Designing a minibinder against a Panacea domain-containing protein

The target is a Panacea domain-containing protein from an unclassified Arthrobacter, possibly just one domain of it.

Target sequence: MANVHDVAAYIISRSGNMSTMKLQKLCYYSQGWHLAWEGKPLFGADIEAWRLGPVVRSLYSHHRRRVSVDVWPQGDGSKLNPVERSVIDDVLLTYGGMSGLQLSELTHQERPWLKARGKARPSDSSSEVIPVSDIKEHFVEIAAQENGNDELLNWL

Starting binder sequence: LFEEVYRLLANANSPEEFAQKVYKRYPELEDEQAESIVEEAKAPGLTKATIAGNVAFFLDGLSQ

Co-folded model of the target and the binder:
């Protein structure tokens, strides 16, 4: 299981300067897809359902002075194993062209964030933890849909 | 929050004016944070919506 700071460092090393909003969402999607493909978490840090989408609080405490970052000195992406890097690379291919705002809006339409928000209004602050089981369930479901679509297109 | 930040950005004549408007609303901002907002608003290739979203996320974290 990776350290989330090493995940963040890897993402920035591959993509360059990015907003902290985008960084946070890419870490969330990396966790989700790792759960779907590998059946276990990429990292152990909690993800919270903030009003602008999922946030890894332990990462947040190290970027609260910056809107964007170009390096993550708290982590070392070289510590990730090949499977972890492969999952993150695929996430970057899929989501890396989207803005942090676009990614945030996408998470607002997905069950893990919605369920953890519960009765919170869109403008309400909340720090409810998004259960790993809910993240896994959602991304497994998406993976099954996309794999089915890909296989269908390949056979046509 | 996003809508408020977007309005401040849309009504600003420069990145520095945008940061001043944000600072007026959030007087607890440190100089480094205000400078980071200016840097974001100056970044090439970003839309106003993207800039406002990034800054709104930054500001939202201050209340957490």
């Amino acid at each position: 299981m990776a350290n989330v700071h090493d995940v963040a460092a890897y993402i920035i090393s591959r993509s360059g300067n990015m907003s902290t909003m985008k960084l946070q969402k890419l870490c969330y999607y990396s966790q989700g897809w790792h759960l779907a493909w590998e059946g276990k978490p990429l990292f152990g840090a909690d993800i919270e359902a903030w009003r602008l989408g999922p946030v890894v609080r332990s990462l947040y405490s190290h970027h609260r002075r910056r809107v964007s970052v170009d390096v993550w000195p708290q982590g070392d992406g070289s510590k990730l194993n090949p499977v972890e890097r492969s999952v993150i690379d695929d996430v970057l291919l899929t989501y890396g062209g989207m803005s942090g705002l676009q990614l945030s809006e996408l998470t607002h339409q997905e069950r893990p964030w919605l369920k953890a928000r519960g009765k919170a209004r869109p403008s309400d602050s909340s720090s409810e933890v998004i259960p790993v089981s809910d993240i896994k369930e959602h991304f497994v479901e998406i993976a099954a849909q996309e794999n089915g679509n890909d296989e269908l297109l390949n056979w046509l | 929050l996003f809508e408020e930040v977007y309005r401040l950005l849309a009504n600003a004549n420069s990145p520095e004016e945008f940061a001043q408007k944000v600072y007026k609303r959030y007087p607890e901002l440190e100089d480094e944070q205000a400078e980071s907002i200016v840097e974001e608003a100056k970044a090439p290739g970003l839309t106003k919506a993207t800039i406002a979203g990034n800054v709104a996320f930054f500001l939202d974290g201050l209340s957490q």

All structures and binding effects described here are computed, and none has been measured.

The first candidate carries Glu30→Gln, in a binder loop where the glutamate forms a salt bridge with target Arg65. Predicted binding is unchanged. The glutamine makes no steady target contact, which suggests that this bridge contributes little. The starting design stays the best so far.

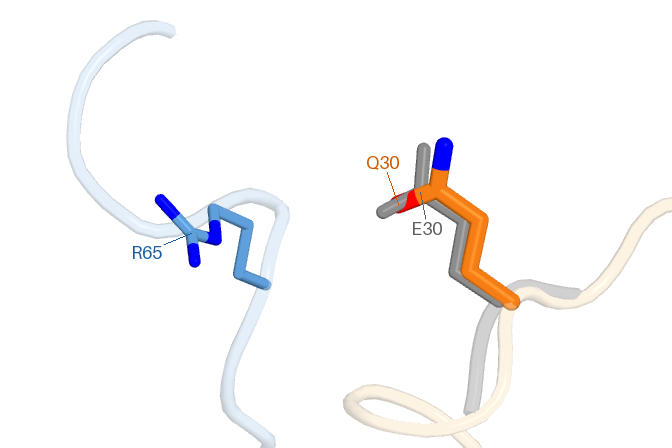
Glu30→Gln beside target Arg65, with the old side chain gray, the new one orange and target residues blue. Only one of the repeated predictions is pictured each time, with dashes for its possible hydrogen bonds; a bond that most other predictions lack is treated as absent in the text.

Thr50→Glu changes a residue in the binder's fourth helix that only grazes target Ser99. The swap is predicted to be helpful and is carried forward. Glutamate rests against Ser99, probably because its longer polar side chain spans a gap that threonine hardly bridges.

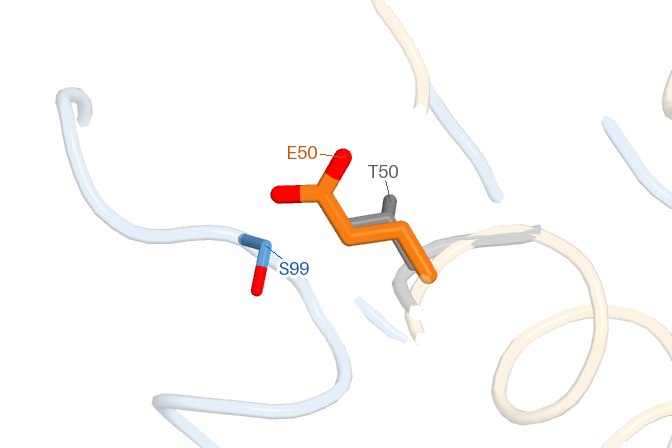
Thr50→Glu with target Ser99.

At the binder's N-terminus, Leu1→Met replaces a side chain lying against target Arg51. Predicted binding is improved, so Met1 joins the best design so far. The methionine makes only marginal contact with Arg51, and the contacts do not explain the gain.

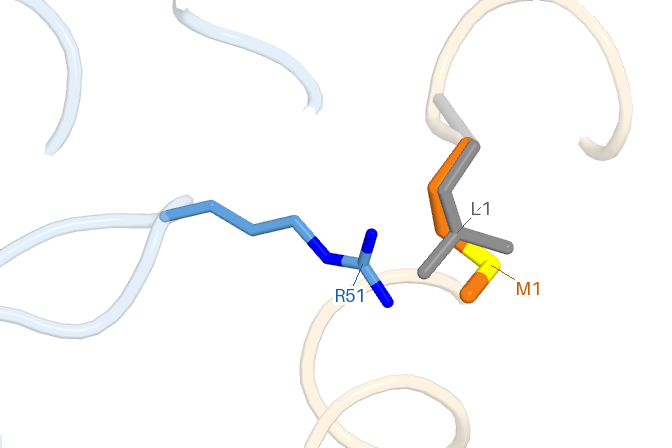
Leu1→Met with target Arg51.

Asp60→Asn/Gly61→Met alters neighbors in the fourth helix. Asp60 sits against target Arg51 in a salt bridge, and Gly61 makes a backbone hydrogen bond to target Tyr60. Predicted binding is sharply reduced, and the pair is dropped. Asn60 has only a hydrogen bond to Arg51. Met61 keeps the backbone bond and presses on target Trp50, Tyr60 and His63, while binder Leu62 loses its bond to Tyr60. Lost charge, added bulk or both could be responsible.

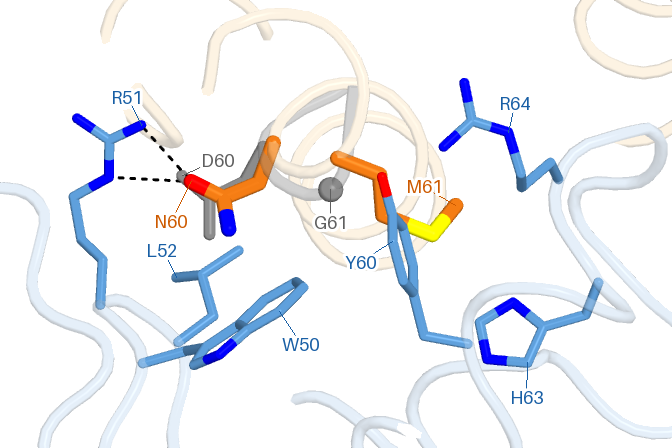
Asp60→Asn/Gly61→Met among target Trp50, Arg51, Tyr60 and His63.

Asp60→Glu lengthens that same partner of target Arg51 while keeping its charge. The swap is predicted to be harmful and is not kept. Glutamate retains the salt bridge, touches target Trp50 and hydrogen-bonds to the backbone of Arg51 and Leu52, but binder Leu62 again loses its bond to target Tyr60. The extra length may shift the end of the helix in this design, although the contacts give no firm explanation.

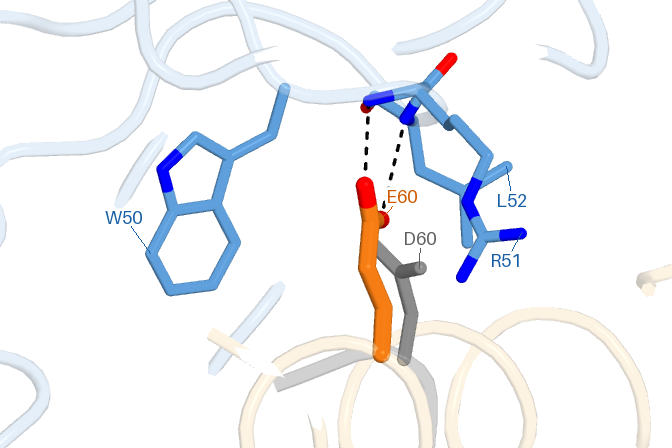
Asp60→Glu with target Trp50, Arg51 and Leu52.

Phe58→Arg replaces a ring on the fourth helix that lies against target Arg65, Arg66 and Val67. Predicted binding falls steeply, so Phe58 stays. The arginine makes only a backbone hydrogen bond to target Tyr60. Despite a few new contacts elsewhere, binder Gln33 and Ser36 lose their hydrogen bonds to the backbone of target Arg64 and Val67. A positive charge probably suits this arginine-rich loop poorly, and the nonpolar packing is gone too.

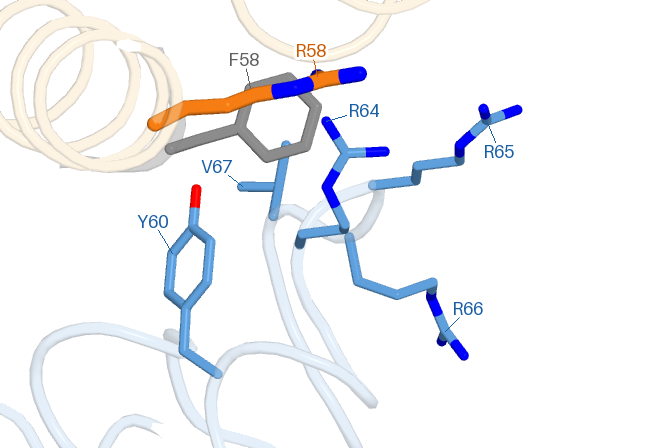
Phe58→Arg beside target Tyr60 and the Arg64 to Val67 loop.

Glu50→Asn revisits the binder residue resting on target Ser99. This swap is predicted to be harmless but no better, and Glu50 remains. Asparagine hydrogen-bonds to Ser99, suggesting that a polar side chain able to reach the serine is enough, with or without a charge.

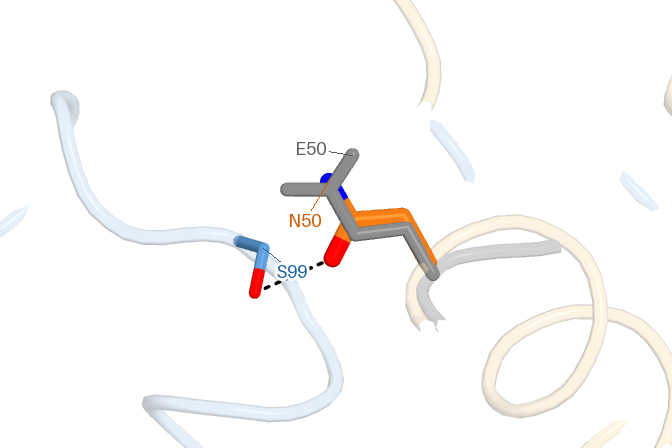
Glu50→Asn with target Ser99.

The next candidate is Ala43→Lys/Phe58→Leu. Ala43, in a binder loop, has no steady target contact, while Phe58 covers target Arg65, Arg66 and Val67. Predicted binding is improved, and both swaps are kept. Lys43 hydrogen-bonds to target Asn17 and Ser68, and Leu58 still lies against Arg66 and Val67. Binder Val55 now meets Val67, Phe57 meets target His63 and Glu30 pairs with target Arg64, though binder Leu62 loses its backbone bond. The lysine's reach and the leucine's smaller size may both help, but their effects cannot be separated.

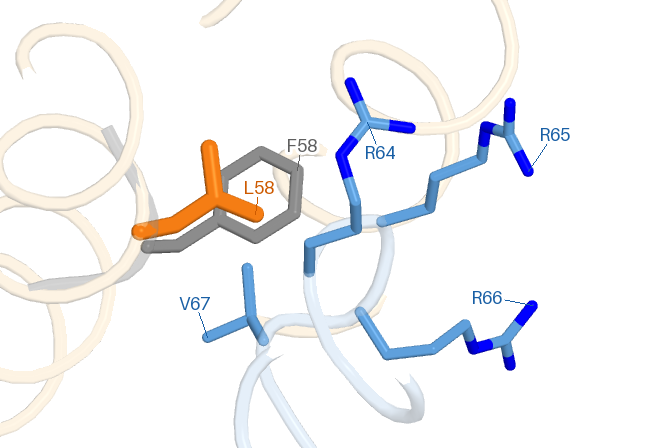
Phe58→Leu beside target Arg64, Arg65, Arg66 and Val67.

Lys21→Met lies in the binder's second helix, where the lysine has no lasting contact with the target. Predicted binding stays about the same, and the swap is set aside. Methionine makes no lasting contact either, as fits a position away from the interface.

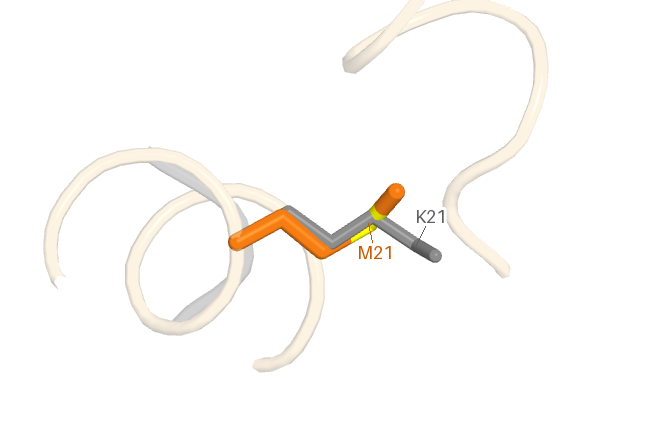
Lys21→Met, with no target residue near enough to be drawn.

In Glu32→Tyr/Phe57→Ile, the third-helix glutamate lies against target Arg65 and forms a salt bridge with it. The fourth-helix phenylalanine nestles among target Thr20, Met21, Gln24, Leu52, Val55 and His63. The pair is predicted to be very harmful and is discarded. Tyr32 touches Arg65 without a bridge, and Ile57 reaches only Met21. Binder Glu30 also loses its salt bridges, and Glu40 its hydrogen bond to target Ser68. Isoleucine probably underfills the ring's pocket, but the lost charge may share the blame.

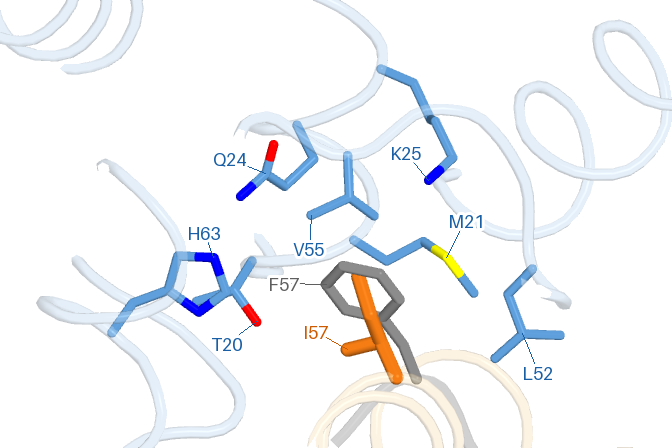
Phe57→Ile among target Thr20, Met21, Gln24, Leu52, Val55 and His63.

Leu58→Glu puts an acid where the binder's leucine contacts target Arg66 and Val67. Predicted binding is reduced, so Leu58 stays. Glutamate keeps those contacts, adds target Arg64 and hydrogen-bonds to target Thr20, His63 and Tyr60, while binder Phe57 and Asp60 each lose a contact. With both arginine and glutamate faring poorly, this site seems to prefer a nonpolar side chain, perhaps because shielding a charge from water is costly.

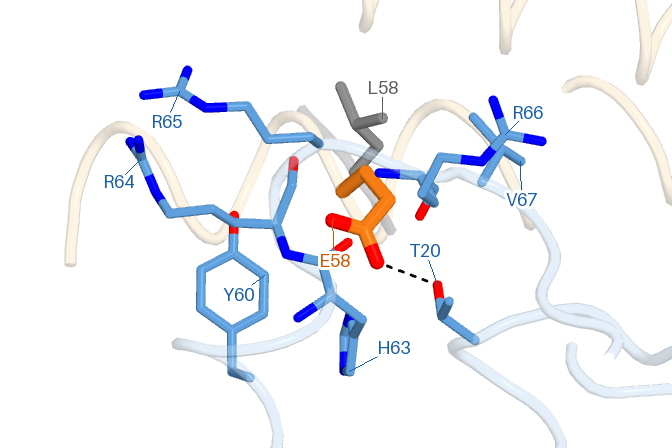
Leu58→Glu with target Thr20, Tyr60, His63 and Arg64 to Val67.

Glu30→Met/Glu40→Asp changes two binder acids. Glu30 pairs with target Arg64 and Arg65, while Glu40, in the third helix, touches target Val67 and hydrogen-bonds to Ser68. Together the swaps are predicted to be harmful, and neither is kept. Met30 merely leans on Arg65, and the shorter Asp40 keeps Val67 but misses Ser68. Since glutamine at position 30 was tolerated earlier, the shortened residue 40 is a plausible cause, though it is not tested alone.

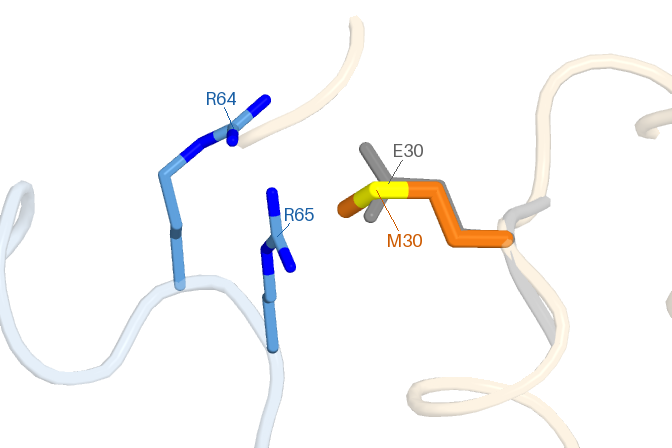
Glu30→Met with target Arg64 and Arg65.

Ala49→Val enlarges a fourth-helix residue that just brushes target Leu101. Predicted binding is essentially unchanged, and Ala49 remains. Valine comes no closer to a firm contact, so its extra bulk seems to add nothing. Binder Glu50 slips off target Ser99 at no evident cost, a caution against resting too much on that one contact.

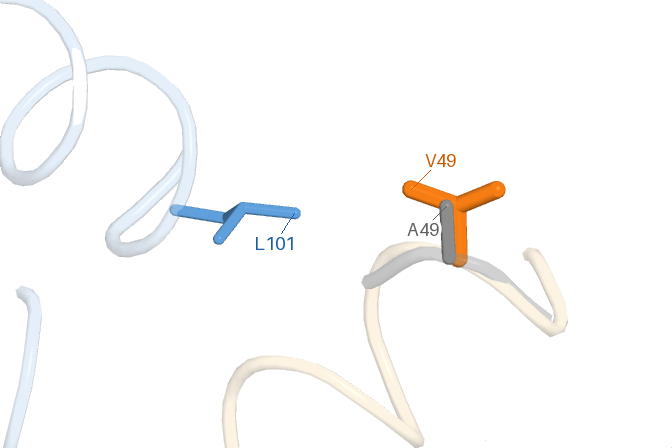
Ala49→Val with target Leu101.

Glu39→Ala removes a third-helix side chain that forms a salt bridge with target Arg66. The swap is predicted to be harmless, without a gain, and is not adopted. Alanine makes no steady target contact. The bridge may be worth little because water competes well for both charges.

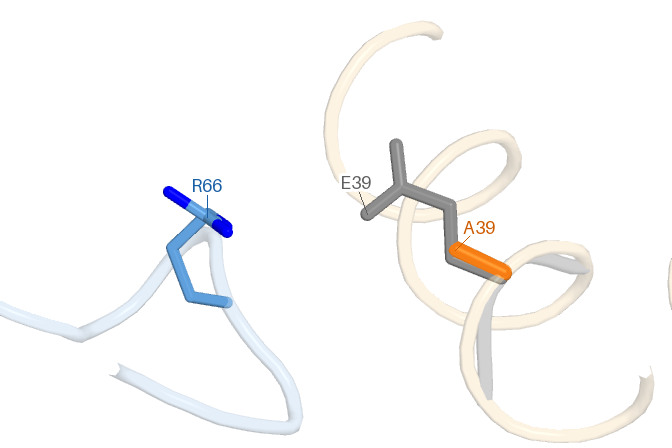
Glu39→Ala with target Arg66.

Gln33→Asp/Gly53→Ile involves the binder's third and fourth helices. Gln33 hydrogen-bonds to the backbone of target Arg64 and lies against Arg65, while Gly53 skims target Met21 and Leu101. Predicted binding is greatly reduced, and the pair is dropped. Asp33 trades the backbone bond for a salt bridge with Arg65, and Ile53 contacts target Leu52 and Leu101. Binder Phe2 loses Leu101, and Glu30 and Glu32 each lose a bridge. Isoleucine may crowd a close approach, or the backbone bond may be hard to replace.

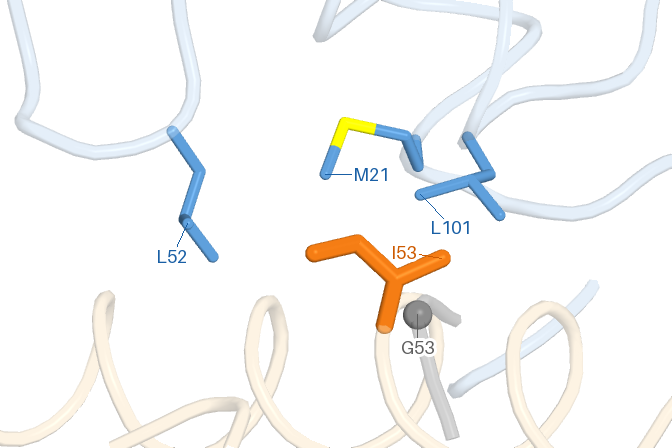
Gly53→Ile with target Met21, Leu52 and Leu101.

The candidate Asp60→Tyr/Gln64→Met changes the binder's C-terminal end. Asp60 now holds target Arg51 by a salt bridge and hydrogen-bonds to the backbone of Arg51 and Leu52. Gln64 touches target Trp50 and hydrogen-bonds to Arg57. These swaps are predicted to be strongly harmful and are not kept. The tyrosine lies against Arg51 and Leu52, and the methionine against target Trp50 and Ser126, but all those polar bonds vanish. Packing alone apparently cannot replace them, though each swap's share is unknown.

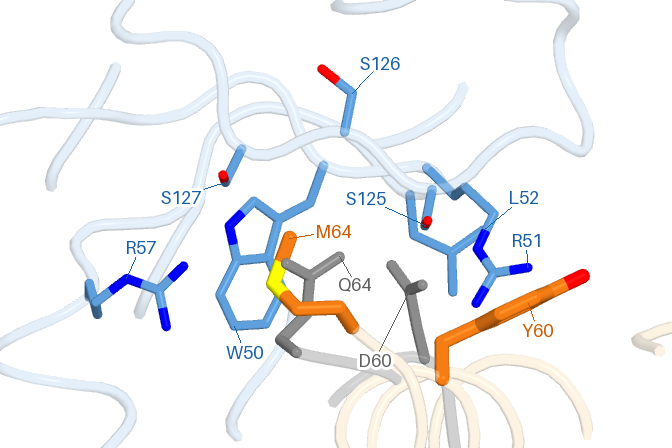
Asp60→Tyr/Gln64→Met with target Trp50, Arg51, Leu52, Arg57 and Ser126.

Thr47→Ser/Asp60→Glu combines a binder loop residue that has no steady target contact with the aspartate bonded to target Arg51 and Leu52. Predicted binding is unchanged, so the best design so far stands. Ser47 also stays clear of the target. Glu60 preserves the salt bridge and backbone bonds and adds packing on target Trp50 and Leu52, while binder Phe57 and Leu58 gain backbone bonds to target Tyr60. Glutamate was predicted to be harmful earlier, so its effect seems to depend on the surrounding sequence.

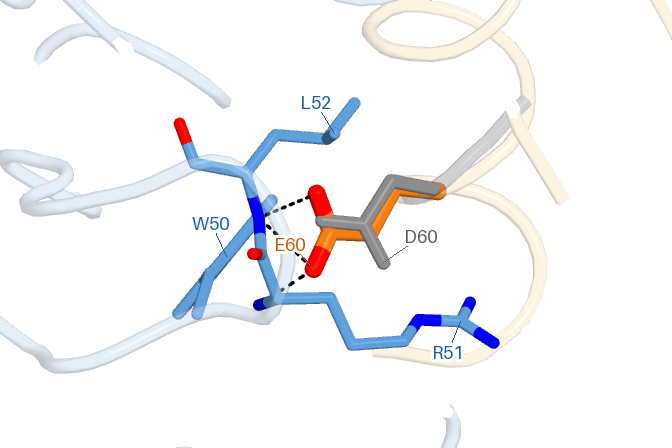
Asp60→Glu with target Trp50, Arg51 and Leu52.

The best design overall carries Leu1→Met/Ala43→Lys/Thr50→Glu/Phe58→Leu. Its predicted binding is greatly improved over the start, and its interface is modelled with confidence.

Final binder sequence: MFEEVYRLLANANSPEEFAQKVYKRYPELEDEQAESIVEEAKKPGLTKAEIAGNVAFLLDGLSQ

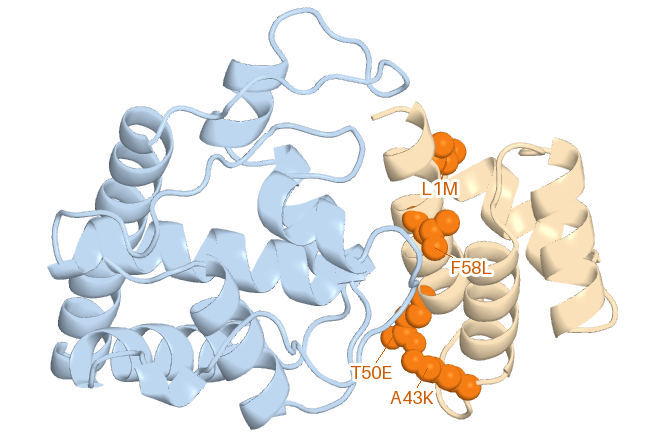
The final complex, with the target pale blue, the binder pale orange and side chains that differ from the start as orange spheres.

Against this target, the predictions favor a nonpolar center on the binder's fourth helix: phenylalanine at 57 in the pocket around target Met21 and Leu52, and leucine at 58 against target Arg66 and Val67. Beside it they favor an acid at 60, most dependably aspartate, for target Arg51, and a polar residue at 50 that can reach target Ser99. The best design also uses binder Gln33 and Ser36 to bond to the backbone of target Arg64 and Val67, Glu40 and Lys43 to reach target Ser68, and Gln64 to meet target Arg57. Methionine is favored at position 1 for unclear reasons.

The predictions argue against either charge at binder position 58. Candidates that shrink Phe57, enlarge Gly53 or Gly61, or remove the acid at 60 all have much lower predicted binding, though each carries a second swap. The salt bridges from binder Glu30 and Glu39 to target Arg65 and Arg66 each appear dispensable, and extra contacts offer no assurance of better predicted binding when polar bonds or nonpolar fit are given up.